# Tuning an antibody against a YhbY family RNA-binding protein

The starting design is an antibody Fv that sits against a largely helical surface of its target, a YhbY family RNA-binding protein from Erysipelotrichia. All structures and binding outcomes here are computed predictions, not measurements.

Target sequence: MLSNKDRQELFALSNKLKIRYIIGKDNLSAKVFEMLDKALTANELIKVSINKHAEGEVEFFAKSISEKLGCFLIKIVGRTIVLYRQSPKRKVK

Starting design: VH: QVQLVQSGAEVKETGESLNISCKVSGNNSTEHPISWVRQMPGNGLEWMGRIGFDFGVTNYRPSFQGHVTISADKSTSTAYLQWRSLKASDTAMYYCAREGVDEGKIPNLLLGFDIWGQGTMVTVSS VL: EIVMTQSPLTLPVTPGAPASISCRSSQSLLLSNGNSYLDWYLQKPGQSPQLLIYLASNRLSGVPDRFSGSGSGTDFTLKISRVEAEDVGVYYCMQSLEGYDFGQGTRLEIK

Structure prediction before any mutation:
Amino acid sequence: MLSNKDRQELFALSNKLKIRYIIGKDNLSAKVFEMLDKALTANELIKVSINKHAEGEVEFFAKSISEKLGCFLIKIVGRTIVLYRQSPKRKVK
Amino acid sequence: QVQLVQSGAEVKETGESLNISCKVSGNNSTEHPISWVRQMPGNGLEWMGRIGFDFGVTNYRPSFQGHVTISADKSTSTAYLQWRSLKASDTAMYYCAREGVDEGKIPNLLLGFDIWGQGTMVTVSS
Amino acid sequence: EIVMTQSPLTLPVTPGAPASISCRSSQSLLLSNGNSYLDWYLQKPGQSPQLLIYLASNRLSGVPDRFSGSGSGTDFTLKISRVEAEDVGVYYCMQSLEGYDFGQGTRLEIK
Repeated sequence: MLSNKDRQELFALSNKLKIRYIIGKDNLSAKVFEMLDKALTANELIKVSINKHAEGEVEFFAKSISEKLGCFLIKIVGRTIVLYRQSPKRKVK
Repeated sequence: QVQLVQSGAEVKETGESLNISCKVSGNNSTEHPISWVRQMPGNGLEWMGRIGFDFGVTNYRPSFQGHVTISADKSTSTAYLQWRSLKASDTAMYYCAREGVDEGKIPNLLLGFDIWGQGTMVTVSS
Repeated sequence: EIVMTQSPLTLPVTPGAPASISCRSSQSLLLSNGNSYLDWYLQKPGQSPQLLIYLASNRLSGVPDRFSGSGSGTDFTLKISRVEAEDVGVYYCMQSLEGYDFGQGTRLEIK
């Protein structure tokens, strides 16, 4: 369960992230889900950008990814999605 | 609470157009994608494609791309499966089904097809 | 497309006996989150399909506890601890990782 305060803190932390994952014409393939799932396990907090070649609105991708992978949608900024999932394999920051 | 009610059985001839419907009722009825599933006589289940109500984004099984059109009308909470020109091989039972969400999980997690329509039998004679 | 292969295709069972249905996928359905994206459905004679098990092992609310799912990755099993007359029908596995692909079905019969 994430409070609004937790979400605000995670969004602030997301502004320091240097790596951004990109979804393009492959849309939400098994490879994309595997990539994002591994990224969440390794990093807990990630940014995902939806480029022009992807079919659909950013909100569609955000909902689809969060519900498929069981992660929290923290924020949508333009065409960038901030996602969070606690990982037992990641050292606490 | 959520129900999927499909349009009635159809008897058609080769070359005719057809539009069958799936109306979703209940709370938050348009928050879940609707899929169409074909079952040819004596055969198993075959996913055809799906559509979301919010943005009209469709995903087709490649073998059905260009052969049927899946559409939706959010204002009536209704999904549609359409043929421009029916073939005898289109004779089948057609189901609509929604993807559920396990709201007991945090964050929410997709279920499979937890609610199905009653089916629409389409018979196409040559 | 992910090929889903079920065995057996026809399963005659004495009432009260256990039943086991196997499903194999042509590629892994497991993600690092620990979920395998595999569902089980039952289609009773003359009825629409109904969901029994999702994510390999989770029983949908209202499904009797004699049904259980197990397996991970590419190999999955549906078990019925004691078959009842109402369990007659065709059982399908389905992958939900990328699009949806059903197995060919297993017809369970009372002998």

Numbering runs sequentially along each chain. Antibody residues are marked VH or VL, and unmarked residues belong to the target.

CDR-H3 stretches from Glu67 to Phe72 and reaches Met1, while CDR-H2 rests on Glu57 and Phe60. CDR-L1 meets Glu34, Asp37, Thr41 and Lys68, and CDR-L3 touches Ser29, Ala30 and Lys68. Each round is compared with the parent, the best design so far.

## Round 1: What does VL Asn33Leu do in CDR-L1?

Result: It is computed to be strongly unfavorable. VL Asn33 lies against Asp37 and hydrogen-bonds to it through its own backbone. With leucine, no reliable binding pose emerges, perhaps because a greasy side chain suits this polar spot poorly.

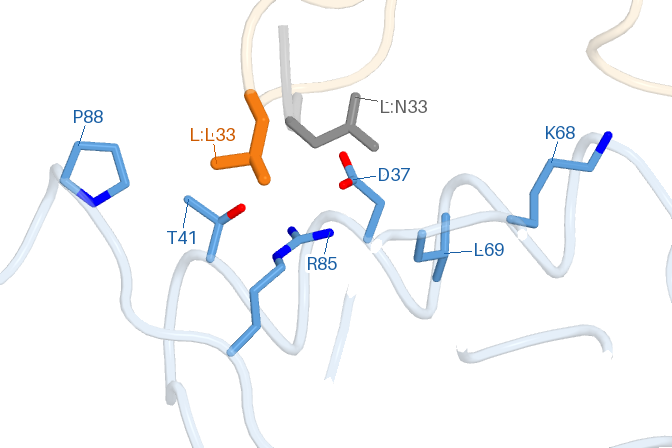
VL Asn33Leu near Asp37, Lys68, Leu69 and Arg85, with the old side chain gray, the new one orange and target residues blue. Throughout, dashed lines are the polar contacts of just the one model drawn; the text goes by what most predictions agree on, which may be fewer bonds.

## Round 2: How does VL Ser32Pro/Asn33Asp fare in CDR-L1?

Result: The pair is far inferior by the score. VL Ser32 hydrogen-bonds to Asp37 and Thr41, but the variant has no dependable pose. Proline lacks both a hydroxyl and a backbone NH, and aspartate brings a like charge near Asp37. Either could be responsible.

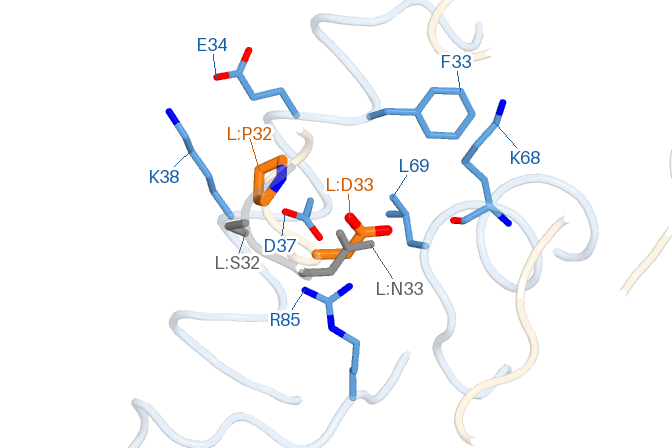
VL Ser32Pro/Asn33Asp laid onto the parent's pose, near Glu34, Asp37 and Lys38.

## Round 3: What comes of VL Leu97Lys in CDR-L3?

Result: We expect a weaker binder. VL Leu97 rests on Ala30, whereas the lysine variant cannot be placed with confidence. A flexible, positively charged side chain may be uncomfortable near Lys68.

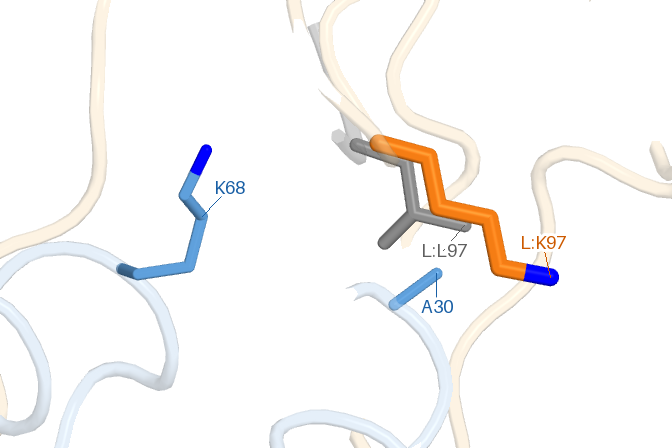
VL Leu97Lys laid onto the parent's pose, beside Ala30 and Lys68.

## Round 4: What about VL Asn33Asp/Ser96Asn, in CDR-L1 and CDR-L3?

Result: This combination is computed to be highly unfavorable. In the parent, the backbones of VL Asn33 and VL Ser96 hydrogen-bond to Asp37 and Lys68, respectively. The variant's pose is uncertain, and the two effects cannot be separated.

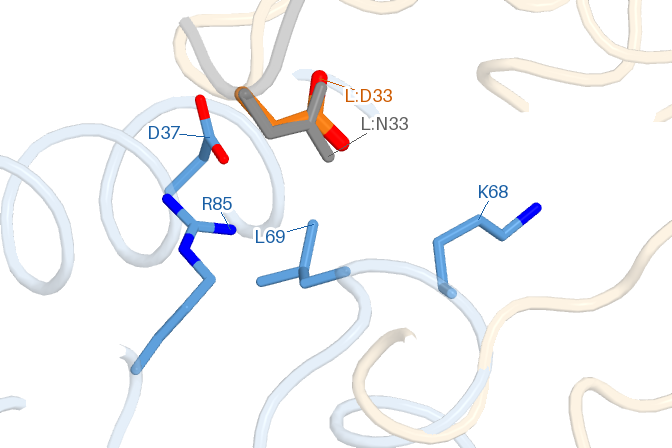
VL Asn33Asp laid onto the parent's pose, near Asp37, Leu69 and Arg85.

## Round 5: What happens with VH Val101Ile in CDR-H3?

Result: The score is essentially unchanged. VH Val101 only grazes Glu67, and the larger isoleucine settles against it. That added contact brings no clear benefit, so the parent stays.

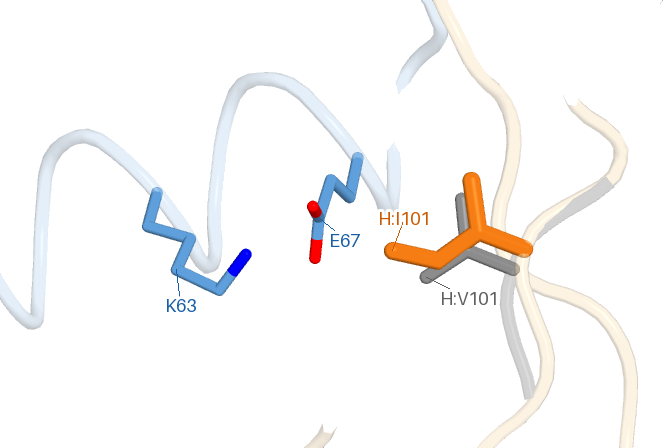
VH Val101Ile beside Lys63 and Glu67.

## Round 6: How does VH Val57Asn/Pro107Lys fare in CDR-H2 and CDR-H3?

Result: A much weaker binder is expected. VH Val57 leans on Phe60, and VH Pro107 covers Gly70, Cys71 and Phe72. No convincing pose remains, plausibly because polar side chains now face nonpolar surfaces.

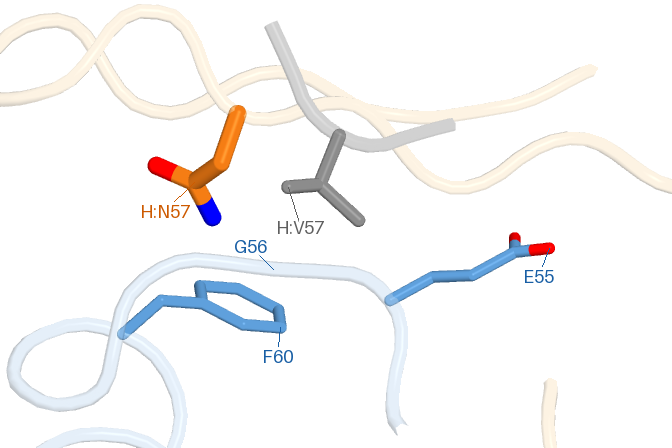
VH Val57Asn near Glu55, Gly56 and Phe60.

## Round 7: What does VL Glu98Asp do in CDR-L3?

Result: It is superior by the score and becomes the parent. The shorter acid still touches Ala30 but gives up the Ser29 contact and a hydrogen bond to the Ala30 backbone. Meanwhile, VL Ser32 gains packing against Thr41, and VL Asn33 loses its packing against Asp37. These contacts do not readily explain the gain.

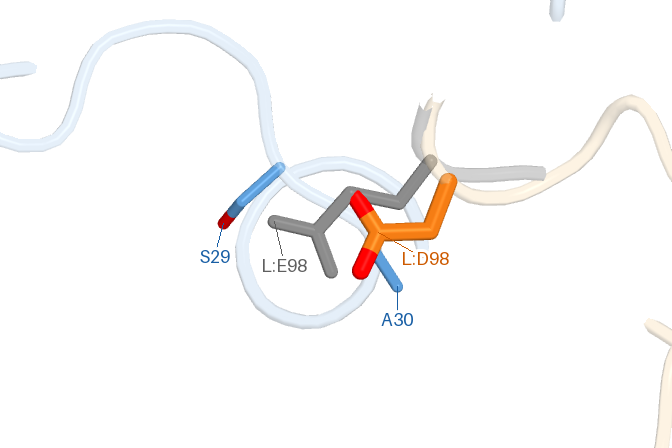
VL Glu98Asp beside Ser29 and Ala30.

## Round 8: What comes of VL Tyr37Leu in CDR-L1?

Result: The change is computed to be very unfavorable. VL Tyr37 lies along Lys68 and hydrogen-bonds to its backbone. Leucine has neither the reach nor the hydroxyl, which may be why no trustworthy pose is found.

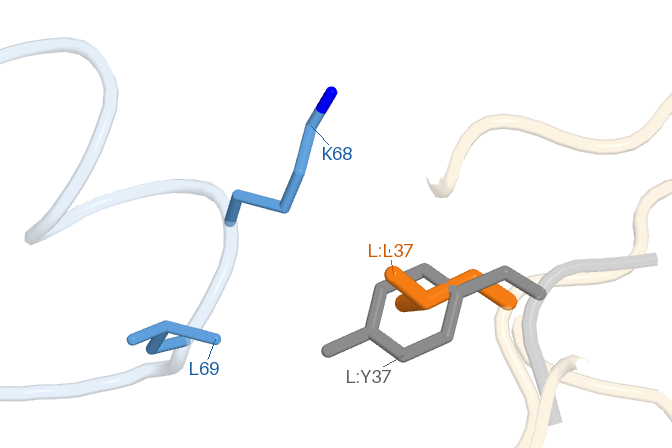
VL Tyr37Leu beside Lys68 and Leu69.

## Round 9: What about VH Leu110Ile/VL Leu97Tyr, in CDR-H3 and CDR-L3?

Result: The pair is expected to make a stronger binder, and both substitutions carry forward. VH Ile110 preserves leucine's backbone-to-backbone hydrogen bond with Glu67 and its packing on Glu67 and Lys68. VL Tyr97 trades the Ala30 contact for packing and a hydrogen bond with Glu34, while its backbone bonds to Lys68. VH Val101 also closes onto Glu67. The tyrosine's new bonds are an appealing explanation, but neither change is tested alone.

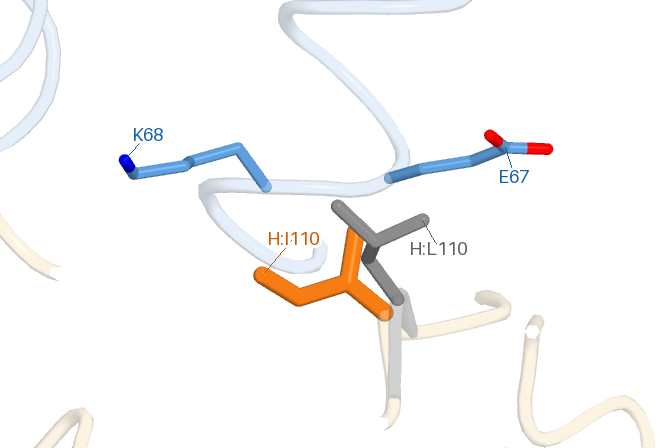
VH Leu110Ile beside Glu67 and Lys68.

## Round 10: How does VL Asn33Ser/Asp98Ser fare in CDR-L1 and CDR-L3?

Result: By the score, it is greatly inferior. In this parent, VL Asn33 hydrogen-bonds to the Leu69 backbone as well as to Asp37, and VL Asp98 touches Ala30. The variant has no reliable pose. Serine may be too short to reach Leu69, though the other substitution could also matter.

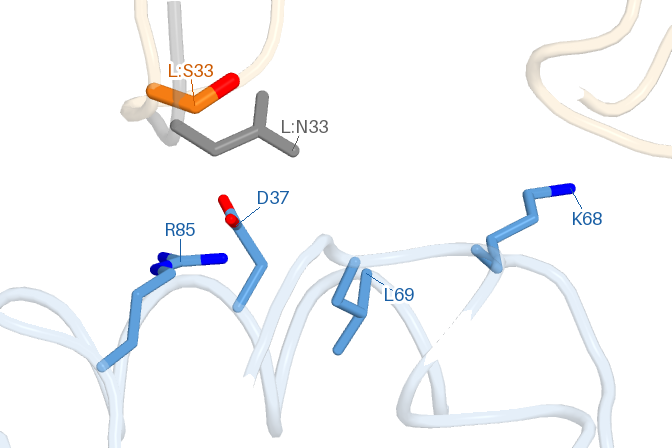
VL Asn33Ser laid onto the parent's pose, near Asp37, Leu69 and Arg85.

## Round 11: What happens with VH Leu109Ile/VL Gly99Leu, in CDR-H3 and CDR-L3?

Result: This pair is computed to be favorable and gives the new parent. VH Leu109 only brushes the stretch from Glu67 to Gly70, whereas isoleucine nestles against Gly70. VL position 99 makes no lasting target contact before or after. Branching nearer the backbone may improve the fit at Gly70, but an indirect effect of VL Leu99 remains possible.

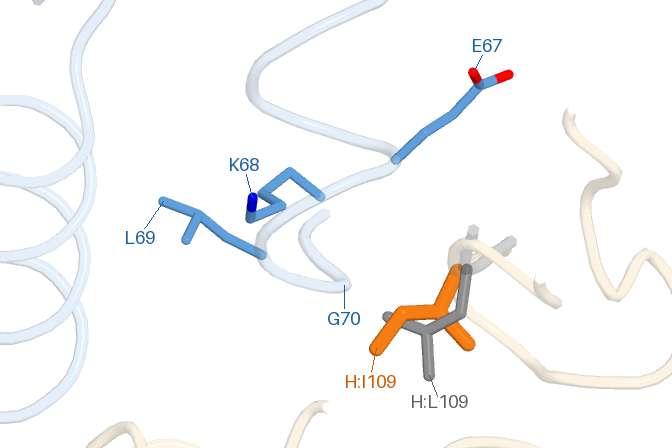
VH Leu109Ile beside Glu67, Lys68, Leu69 and Gly70.

## Round 12: What does VL Asn33Asp do by itself in CDR-L1?

Result: It is expected to be a far weaker binder. VL Asn33 here bonds to Asp37 and the Leu69 backbone and lies against Arg85. Aspartate leaves the pose unresolved, despite its similar shape and the nearby arginine. It cannot donate a side-chain hydrogen bond and may repel Asp37. Since leucine and serine variants also fare badly, asparagine's particular mix of length and neutral polarity seems to matter.

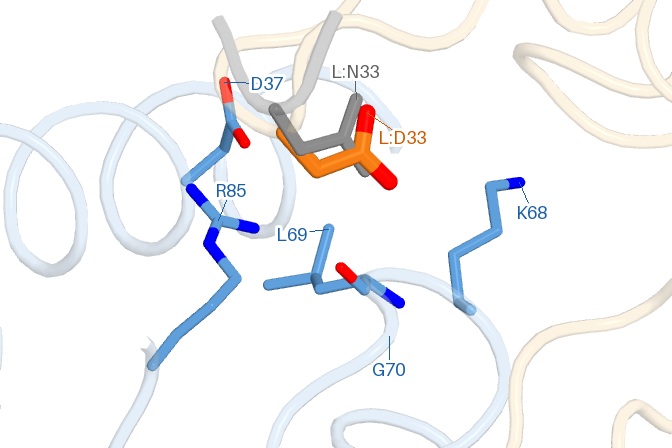
VL Asn33Asp laid onto the parent's pose, near Asp37, Leu69 and Arg85.

## Round 13: What comes of VH Phe55Lys/VL Tyr97Asn, in CDR-H2 and CDR-L3?

Result: The variant is far inferior by the score. VH Phe55 lies against Glu57 and Phe60, and VL Tyr97 engages Glu34 and Lys68. Neither replacement holds a steady contact, the pose shifts, and VL Asn33 loses Arg85. Removing both rings probably costs support at two separate sites.

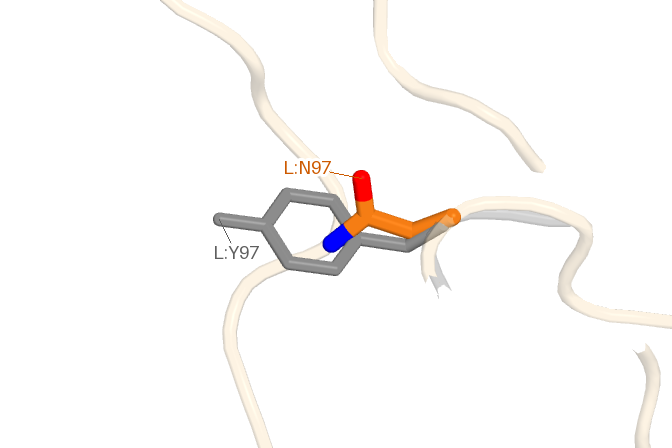
VL Tyr97Asn with the parent laid onto the new pose and no target residue close enough to draw.

## Round 14: What about VL Tyr97Leu/Asp98Glu in CDR-L3?

Result: Restoring these starting residues is computed to be strongly unfavorable. VL Leu97 keeps the backbone bond to Lys68 but leaves Glu34 for Ala30, and VL Glu98 regains Ser29. Packing shifts in CDR-L1 too: VL Ser32 loses it at Thr41, and VL Asn33 exchanges Arg85 for Asp37. This supports tyrosine and aspartate as a pair without apportioning credit.

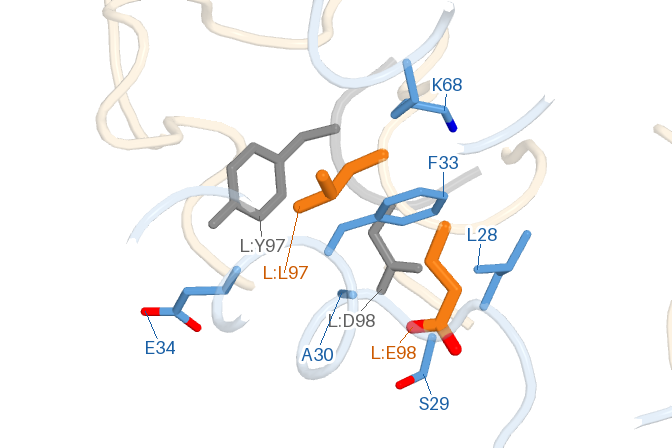
VL Tyr97Leu/Asp98Glu near Ser29, Ala30, Glu34 and Lys68.

## Round 15: How does VH Pro107Lys/Ile109Lys fare in CDR-H3?

Result: We expect a much weaker binder. VH Lys107 retains proline's contacts with Gly70 and Phe72 but loses Cys71, and VH Lys109 lets go of Gly70. The unchanged VH Ile110 also loses its Glu67 hydrogen bond and its packing on Glu67 and Lys68. Flexible, charged side chains appear to unseat this part of the loop.

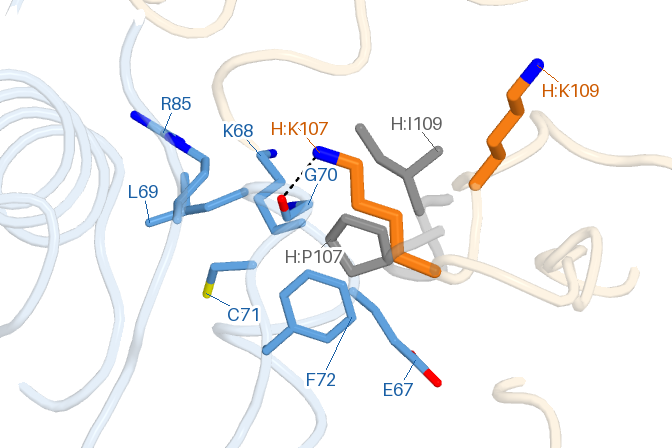
VH Pro107Lys/Ile109Lys along Glu67 to Phe72, with Arg85 nearby.

## The final design

The best design comes from round 11 and carries VH Leu109Ile/Leu110Ile and VL Leu97Tyr/Glu98Asp/Gly99Leu. It is far superior to the start by the score, and its interface is predicted with confidence.

Final design: VH: QVQLVQSGAEVKETGESLNISCKVSGNNSTEHPISWVRQMPGNGLEWMGRIGFDFGVTNYRPSFQGHVTISADKSTSTAYLQWRSLKASDTAMYYCAREGVDEGKIPNIILGFDIWGQGTMVTVSS VL: EIVMTQSPLTLPVTPGAPASISCRSSQSLLLSNGNSYLDWYLQKPGQSPQLLIYLASNRLSGVPDRFSGSGSGTDFTLKISRVEAEDVGVYYCMQSYDLYDFGQGTRLEIK

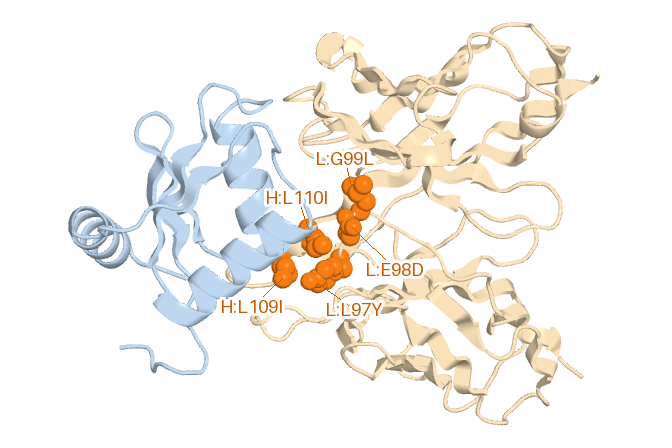
The final complex, with the target pale blue, the binder pale orange and side chains that differ from the start as orange spheres.

## What this target wants

On the VL side, the predictions favor precise hydrogen bonding: Ser32 for the target's Asp37 and Thr41, and Asn33 for Asp37 and the Leu69 backbone. VL Tyr37 and VL Tyr97 supply long, hydroxyl-tipped rings for Lys68 and Glu34, respectively, and the short VL Asp98 is preferred to glutamate beside Ala30.

On the VH side, they favor nonpolar packing, though the evidence comes from paired substitutions. VH Phe55 and VH Val57 cover Phe60, VH Pro107 and VH Ile109 sit on the Gly70 to Phe72 stretch, and VH Ile110 holds Glu67 and Lys68.

The predictions argue against replacing VL Asn33, even with look-alike aspartate, or removing either VL tyrosine. They also disfavor lysine at VL position 97, and polar or charged residues at those VH packing sites.